# Nanobody variants against Escherichia coli AriR

Target, the regulatory protein AriR: MLEDTTIHNAITDKALSSYFRSSGNLLEEESAVLGQAVTNLMLSGDNVNNKNIILSLIHSLETTNDILKADVIRKTLEIVLRYTADDM

Starting nanobody, numbered sequentially along the chain: QWQLVESGGGLVQAGGSLRLSCTASGFTSSPFLMGWYRQTAGNEREWVAFIIRGGLLLYADSVKGRFTISRDNAKNTVYLQMNSLKPEDTAVYYCAAFVDSDDTIDEYWGQGTPVTVSS

The predicted pose of the binder on its target:
């Protein structure tokens, strides 16, 4: 909860941030995966935009051996792709 | 310079099939994400299917079991085989590729190929 505000404020795409923030507990696991990706980008000094989030999620997907974790990462990626389709 | 060229769109009856192609040209590394978005009436663009580097495939729920994405690396071409087409599949289909270039991610889009599915 304390870091949720910081994470969501860091996300450049405010529609994406709003979607996860408004989901409550429905997307709890997906929000945790997104939060980790955002945190990693912030620590690296990278822009927290949808393209960098996608690349971070793909890297996580490539390195996980847990099928349940992979499914959560895949679902998170699908949500980010939805908002990236409106990239201008 | 990178260029994406789409082909294969057209008019087809419901239940029919189409195969879309997207050929990439250029001298850069392979994209980490390449595939298809579509845009329906009302200016909504939605993702359809993607190939992640390493061969993982993603499909939107609305097309799972009907659409198949594949790649021919020798031709730098990605294909979208669309079967059991429905009128709601009517859209302009855009090929997209995302390339990791040094300190930036470059995105490339095709011009779009229209697909119309009549009932």
């Amino acid at each position: 909860m304390l870091e949720d505000t910081t994470i969501h404020n860091a996300i450049t795409d405010k529609a994406l941030s709003s979607y996860f923030r408004s989901s409550g507990n429905l997307l709890e696991e997906e929000s945790a995966v997104l939060g980790q990706a955002v945190t990693n980008l912030m620590l690296s000094g990278d822009n927290v935009n949808n393209k960098n989030i996608i690349l971070s999620l793909i890297h996580s997907l490539e390195t996980t051996n847990d099928i349940l974790k992979a499914d959560v990462i895949r679902k998170t990626l699908e949500i980010v792709l939805r908002y990236t389709a409106d990239d201008m | 310079q990178w260029q994406l060229v789409e082909s294969g769109g057209g008019l087809v009856q419901a239940g029919g099939s189409l195969r879309l192609s997207c050929t990439a040209s250029g001298f850069t590394s392979s994209p980490f994400l390449m595939g298809w978005y579509r845009q329906t009436a009302g200016n909504e663009r939605e993702w359809v299917a993607f190939i992640i580097r390493g061969g993982l495939l993603l499909y939107a729920d609305s097309v799972k079991g009907r659409f198949t994405i594949s790649r021919d690396n020798a031709k730098n071409t990605v294909y979208l085989q669309m079967n059991s087409l429905k009128p709601e599949d009517t859209a302009v289909y855009y090929c997209a590729a995302f390339v990791d270039s040094d300190d930036t991610i470059d995105e490339y889009w095709g011009q779009g190929t229209p697909v119309t599915v009549s009932s």

None of these binders has been made or assayed, so all structures and effects on binding are predictions.

(1) The first design combines L56I and L57T in CDR2 with T104Y in CDR3, and predicted affinity rises over the starting nanobody. I56 lies against target L61, as the leucine did. T57 just reaches target R74, where L57 had no stable contact, and neither residue at position 104 engages the target consistently. These small differences do not explain the gain, and no single edit can be credited. All three are carried forward, and this design becomes the current lead.

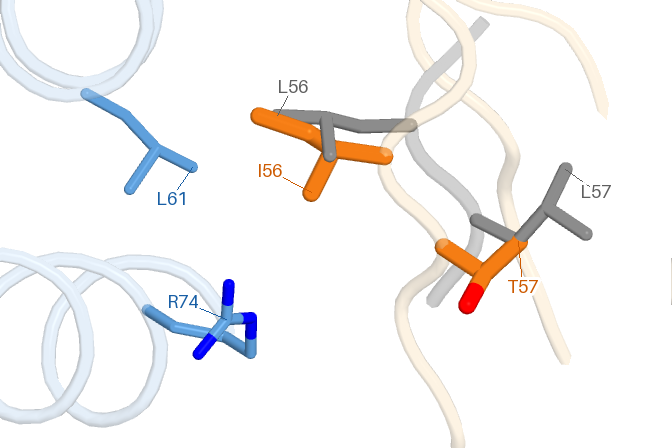
Binder edits L56I and L57T near target L61 and R74, with old side chains in gray, new ones in orange and target residues in blue. Each close-up shows one of several predicted models, with close polar atoms joined by dashes; the text counts only contacts that most of the models share.

(2) L33I, L58M and D100V together are predicted to impair binding severely. In the current lead, binder L33 in CDR1 contacts target I58, binder L58 in CDR2 rests on target R74, L77 and E78, and binder D100 in CDR3 meets target L55. The variant cannot be placed reliably on AriR, so there are no new contacts to compare. Reshaping several contact residues at once may spoil the fit, but the responsible edit is unknown, and none is kept.

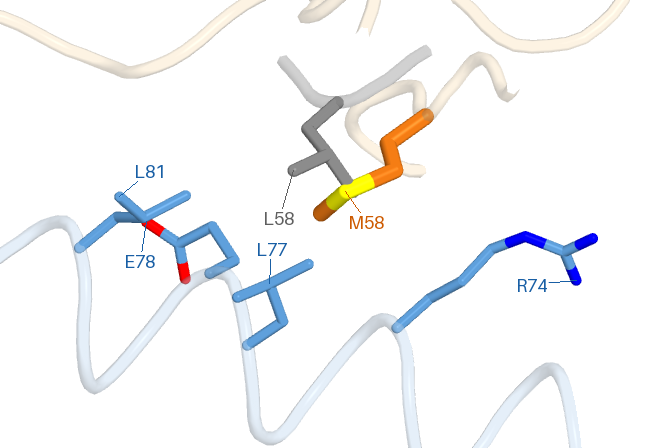
Binder edit L58M beside target R74, L77, E78 and L81.

(3) I52A in CDR2 leaves predicted affinity about the same. Alanine still reaches target I58, while the surrounding contacts shift. Binder F32 and L33 lose target I58, and binder L58 loses target R74. In exchange, binder Y37 meets target T84, binder I56 meets target E62, and binder W47 hydrogen-bonds to the backbone of target E78. The gains and losses may offset each other, and the current lead stands.

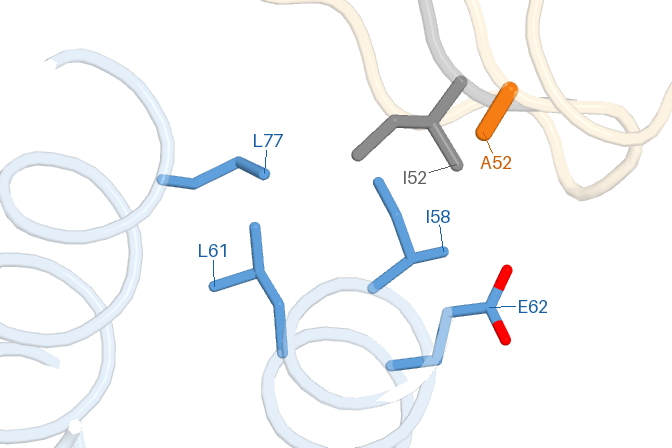
Binder edit I52A with target I58, L61, E62 and L77.

(4) E107P in CDR3 is favored by the calculation. The glutamate lay against target K51 but also close to the negatively charged target D87, whereas the neutral proline sits on target T84. Binder F98 trades target K51 for I54, binder F32 picks up K51, and binder T57 gains a backbone hydrogen bond to target R74. Binder I105 leaves target K51 and L55. Relief of charge repulsion and a more constrained loop are both plausible reasons for the gain. The edit joins the current lead.

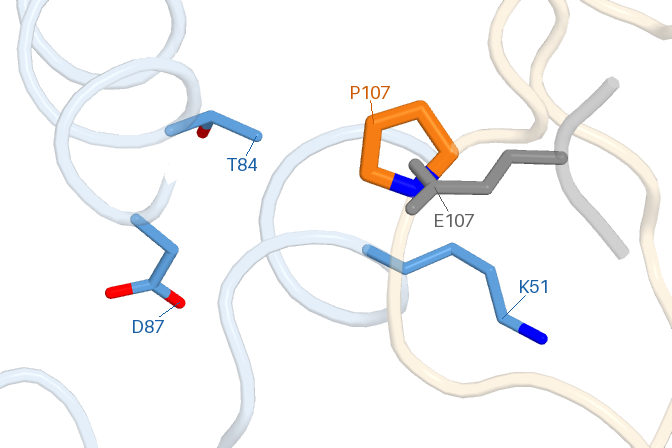
Binder edit E107P near target K51, T84 and D87.

(5) With F98Y in CDR3, predicted affinity falls. The phenylalanine occupies a largely nonpolar patch formed by target I54, L81 and T84, and tyrosine keeps I54 and T84 but loses L81. The contacts of binder F32 with target K51 and binder P107 with target T84 also disappear, as does the bond from binder T57 to target R74. Binder E44 approaches the like-charged target D87. The added hydroxyl may be costly to bury here and may displace the binder. F98 is retained.

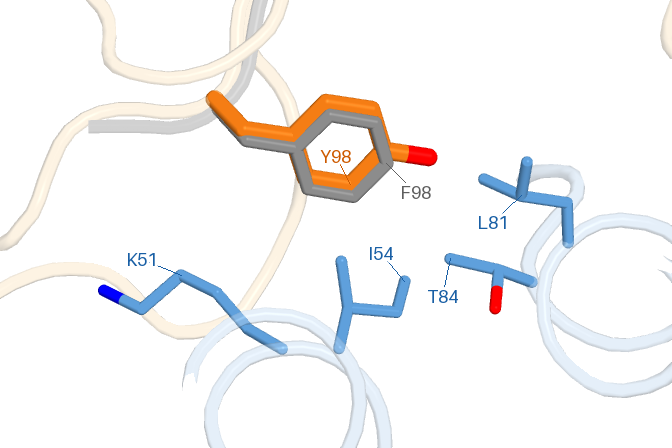
Binder edit F98Y among target K51, I54, L81 and T84.

(6) The combination of I52V, L58F and F98W makes little difference to predicted binding. Binder V52 still touches target I58, binder F58 adds target L61 to R74 and L77, and W98 adds target K51 to I54, L81 and T84. Elsewhere, binder D102 replaces S101 in bonding to target K51, while binder W47 loses target L81 and binder D100 loses target L55. Larger aromatic side chains appear tolerated in this combination, though their extra reach brings no net benefit. The current lead is unchanged.

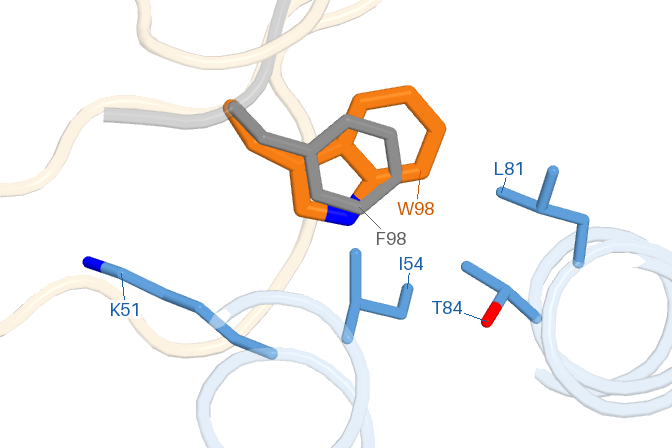
Binder edit F98W among target K51, I54, L81 and T84.

(7) V99D in CDR3 is essentially neutral in the calculation. Both residues hydrogen-bond to target K51 through their backbone, and the new carboxylate forms no salt bridge. Binder D102 gains a backbone hydrogen bond and a salt bridge to that lysine, while binder S101 loses its bond to it and binder D100 leaves target L55. Position 99 seems to contribute mainly through its main chain, which would explain the tolerance. Valine stays.

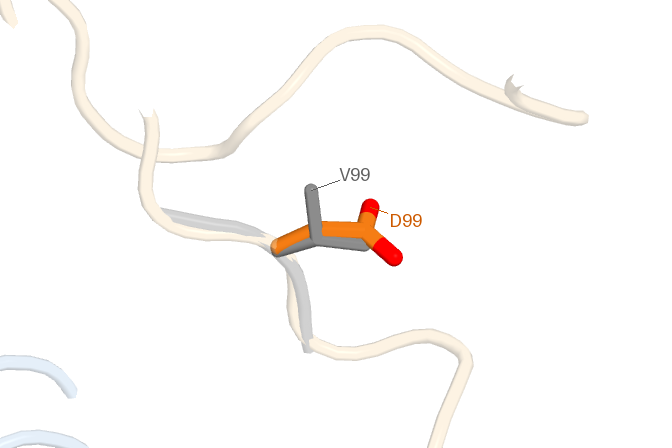
Binder edit V99D, with no target residue near enough to be drawn.

(8) Predicted affinity falls sharply with F98I. The aromatic ring spanned target I54, L81 and T84, but the isoleucine variant yields no dependable model of the complex. A shorter, branched side chain probably cannot cover the same surface. Alongside the tyrosine and tryptophan variants, this suggests that the site prefers a broad ring without a polar tip, and that hydrophobicity alone is insufficient. The edit is dropped.

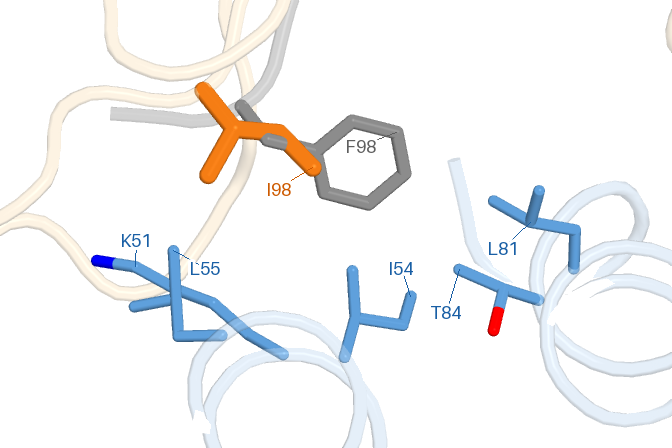
Binder edit F98I with target K51, I54, L55, L81 and T84.

(9) F32E in CDR1 has no appreciable effect on predicted affinity. Phenylalanine contacts target K51, L55 and I58, whereas glutamate retains only L55. Meanwhile, binder I52 reaches target E62 and binder F98 regains target K51. These additions may compensate, or the ring at position 32 may contribute less than its contacts suggest. The current lead keeps F32.

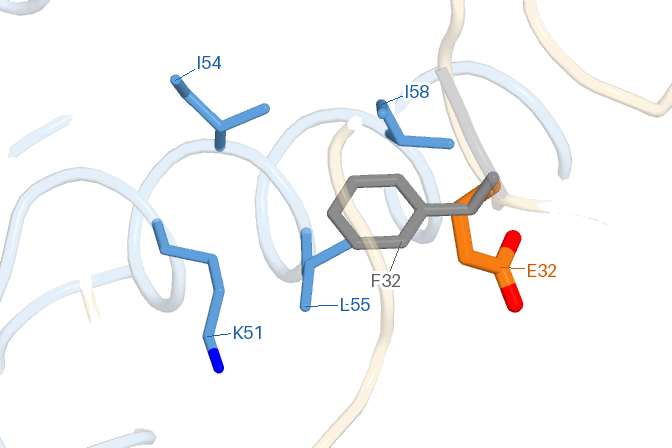
Binder edit F32E beside target K51, I54, L55 and I58.

(10) I105P in CDR3 is predicted to improve binding. Proline contacts target N49 just as isoleucine did, so the differences lie elsewhere in the loop. Binder D102 gains a backbone hydrogen bond and a salt bridge to target K51, while binder S101 releases K51 and binder D100 releases target L55. The same exchange occurs without benefit in designs 6 and 7, so it is unlikely to be the whole explanation. Proline may also help hold the loop in its bound shape. This design becomes the current lead.

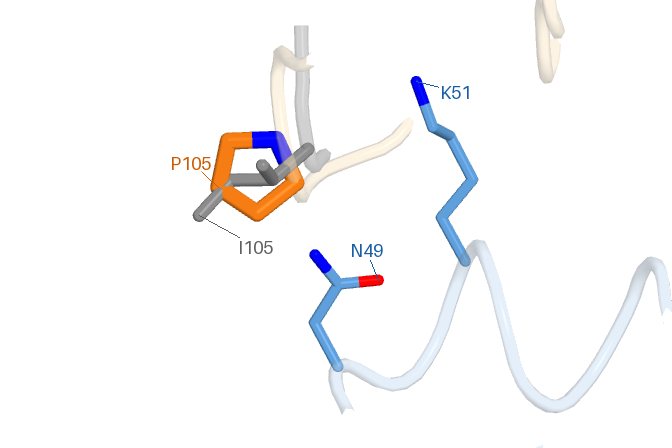
Binder edit I105P near target N49 and K51.

(11) With V99S, predicted affinity holds roughly steady. The backbone hydrogen bond to target K51 persists, binder F32 gains target I54, and binder L58 loses target R74. As with aspartate, changing the side chain at position 99 seems to matter little while its main-chain bond survives. The edit is not carried forward.

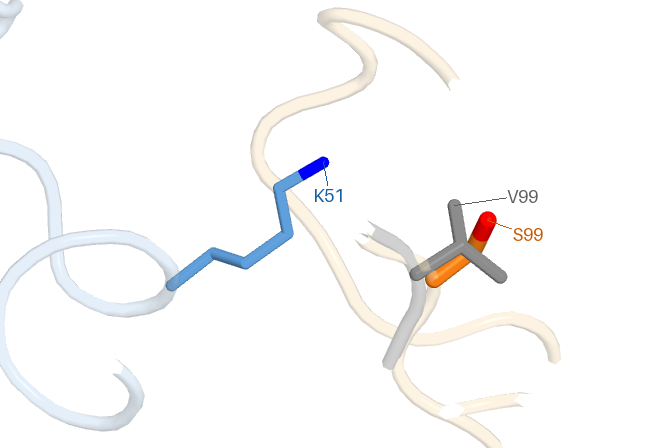
Binder edit V99S beside target K51.

(12) I52A, now made in a lead that carries both CDR3 prolines, is slightly favored by the calculation. Isoleucine rested on target I58, which alanine only grazes. New contacts form between binder F32 and target I54, binder R45 and target A85, and binder F98 and target K51. The smaller residue may let other parts of the binder settle closer. Since the same edit is neutral in design 3, its small benefit appears to depend on the surrounding sequence. It enters the current lead.

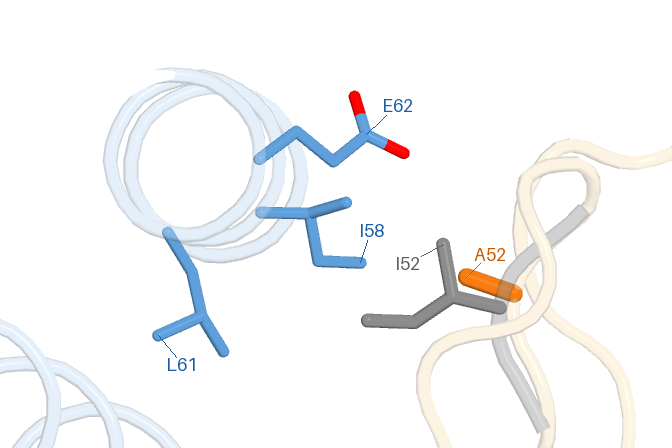
Binder edit I52A with target I58, L61 and E62.

(13) L33W is strongly disfavored by the calculation. Leucine contacts target I58, and tryptophan extends to target L55 as well. However, the neighboring binder F32 loses target K51, I54 and L55, binder F50 moves onto target I54 and I58, and binder E44 nears the like-charged target D86. Because F32E is tolerated, the lost F32 contacts alone probably do not account for so large an effect. The bulky indole may force a poorer fit across the interface. L33 is retained.

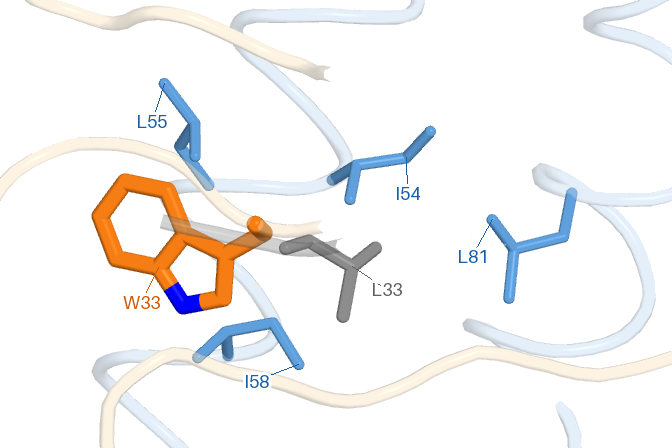
Binder edit L33W among target I54, L55, I58 and L81.

(14) Combining L33A, I56L and D102Y leaves predicted binding about level with the current lead. A33 only brushes target I58, and L56 keeps target L61 but loses E62. Y102 gives up the hydrogen bond and salt bridge to target K51 for a marginal contact with target N47. Binder T57 also loses its bond to target R74, while binder F50 gains target I54 and I58, perhaps using room left by the smaller residue 33. The contacts do not fully explain why these losses cost so little. None of the edits is adopted.

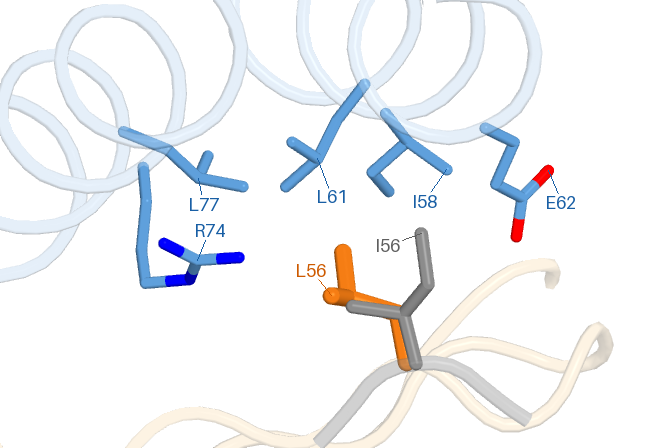
Binder edit I56L with target I58, L61, E62, R74 and L77.

Design 12 is the best overall. It carries I52A, L56I, L57T, T104Y, I105P and E107P, and its predicted affinity is far higher than that of the starting nanobody, with a confidently modelled interface.

Final sequence: QWQLVESGGGLVQAGGSLRLSCTASGFTSSPFLMGWYRQTAGNEREWVAFIARGGITLYADSVKGRFTISRDNAKNTVYLQMNSLKPEDTAVYYCAAFVDSDDYPDPYWGQGTPVTVSS

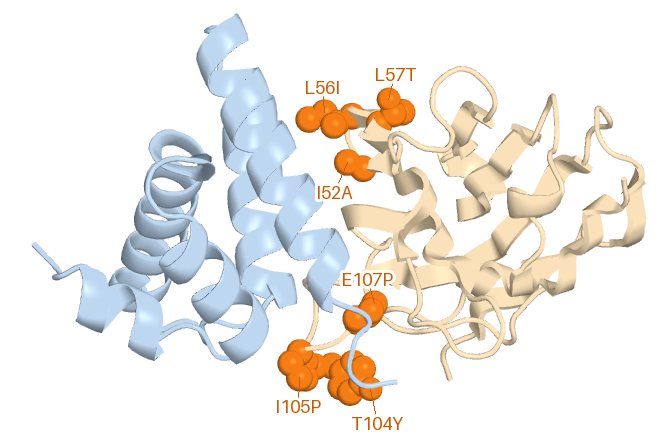
The final complex, with AriR in pale blue, the nanobody in pale orange and the side chains that differ from the start as orange spheres.

The predictions favor a binder that covers the nonpolar helical surface of AriR, including target I54, L55, I58, L61, L77 and L81, with side chains of matching size. The clearest preference is at binder position 98, where phenylalanine suits target I54, L81 and T84, and tryptophan is tolerated alongside other edits. Facing target I58, leucine works at binder position 33, and alanine suffices at 52. Binder I56 and L58 extend the hydrophobic cover to target L61 and L77, while the aromatic binder residues Y37, W47 and F50 surround target L81, although no edit probes those three.

In CDR3, the calculation favors proline at binder positions 105 and 107, in a loop that offers target K51 backbone hydrogen bonds from V99, D102 and Y104. D102 adds a salt bridge that may be dispensable, and binder positions 32 and 99 accept the polar replacements tried. The predictions argue against tyrosine or isoleucine at binder position 98, tryptophan at 33 and, more tentatively, a negative charge close to target D86 or D87.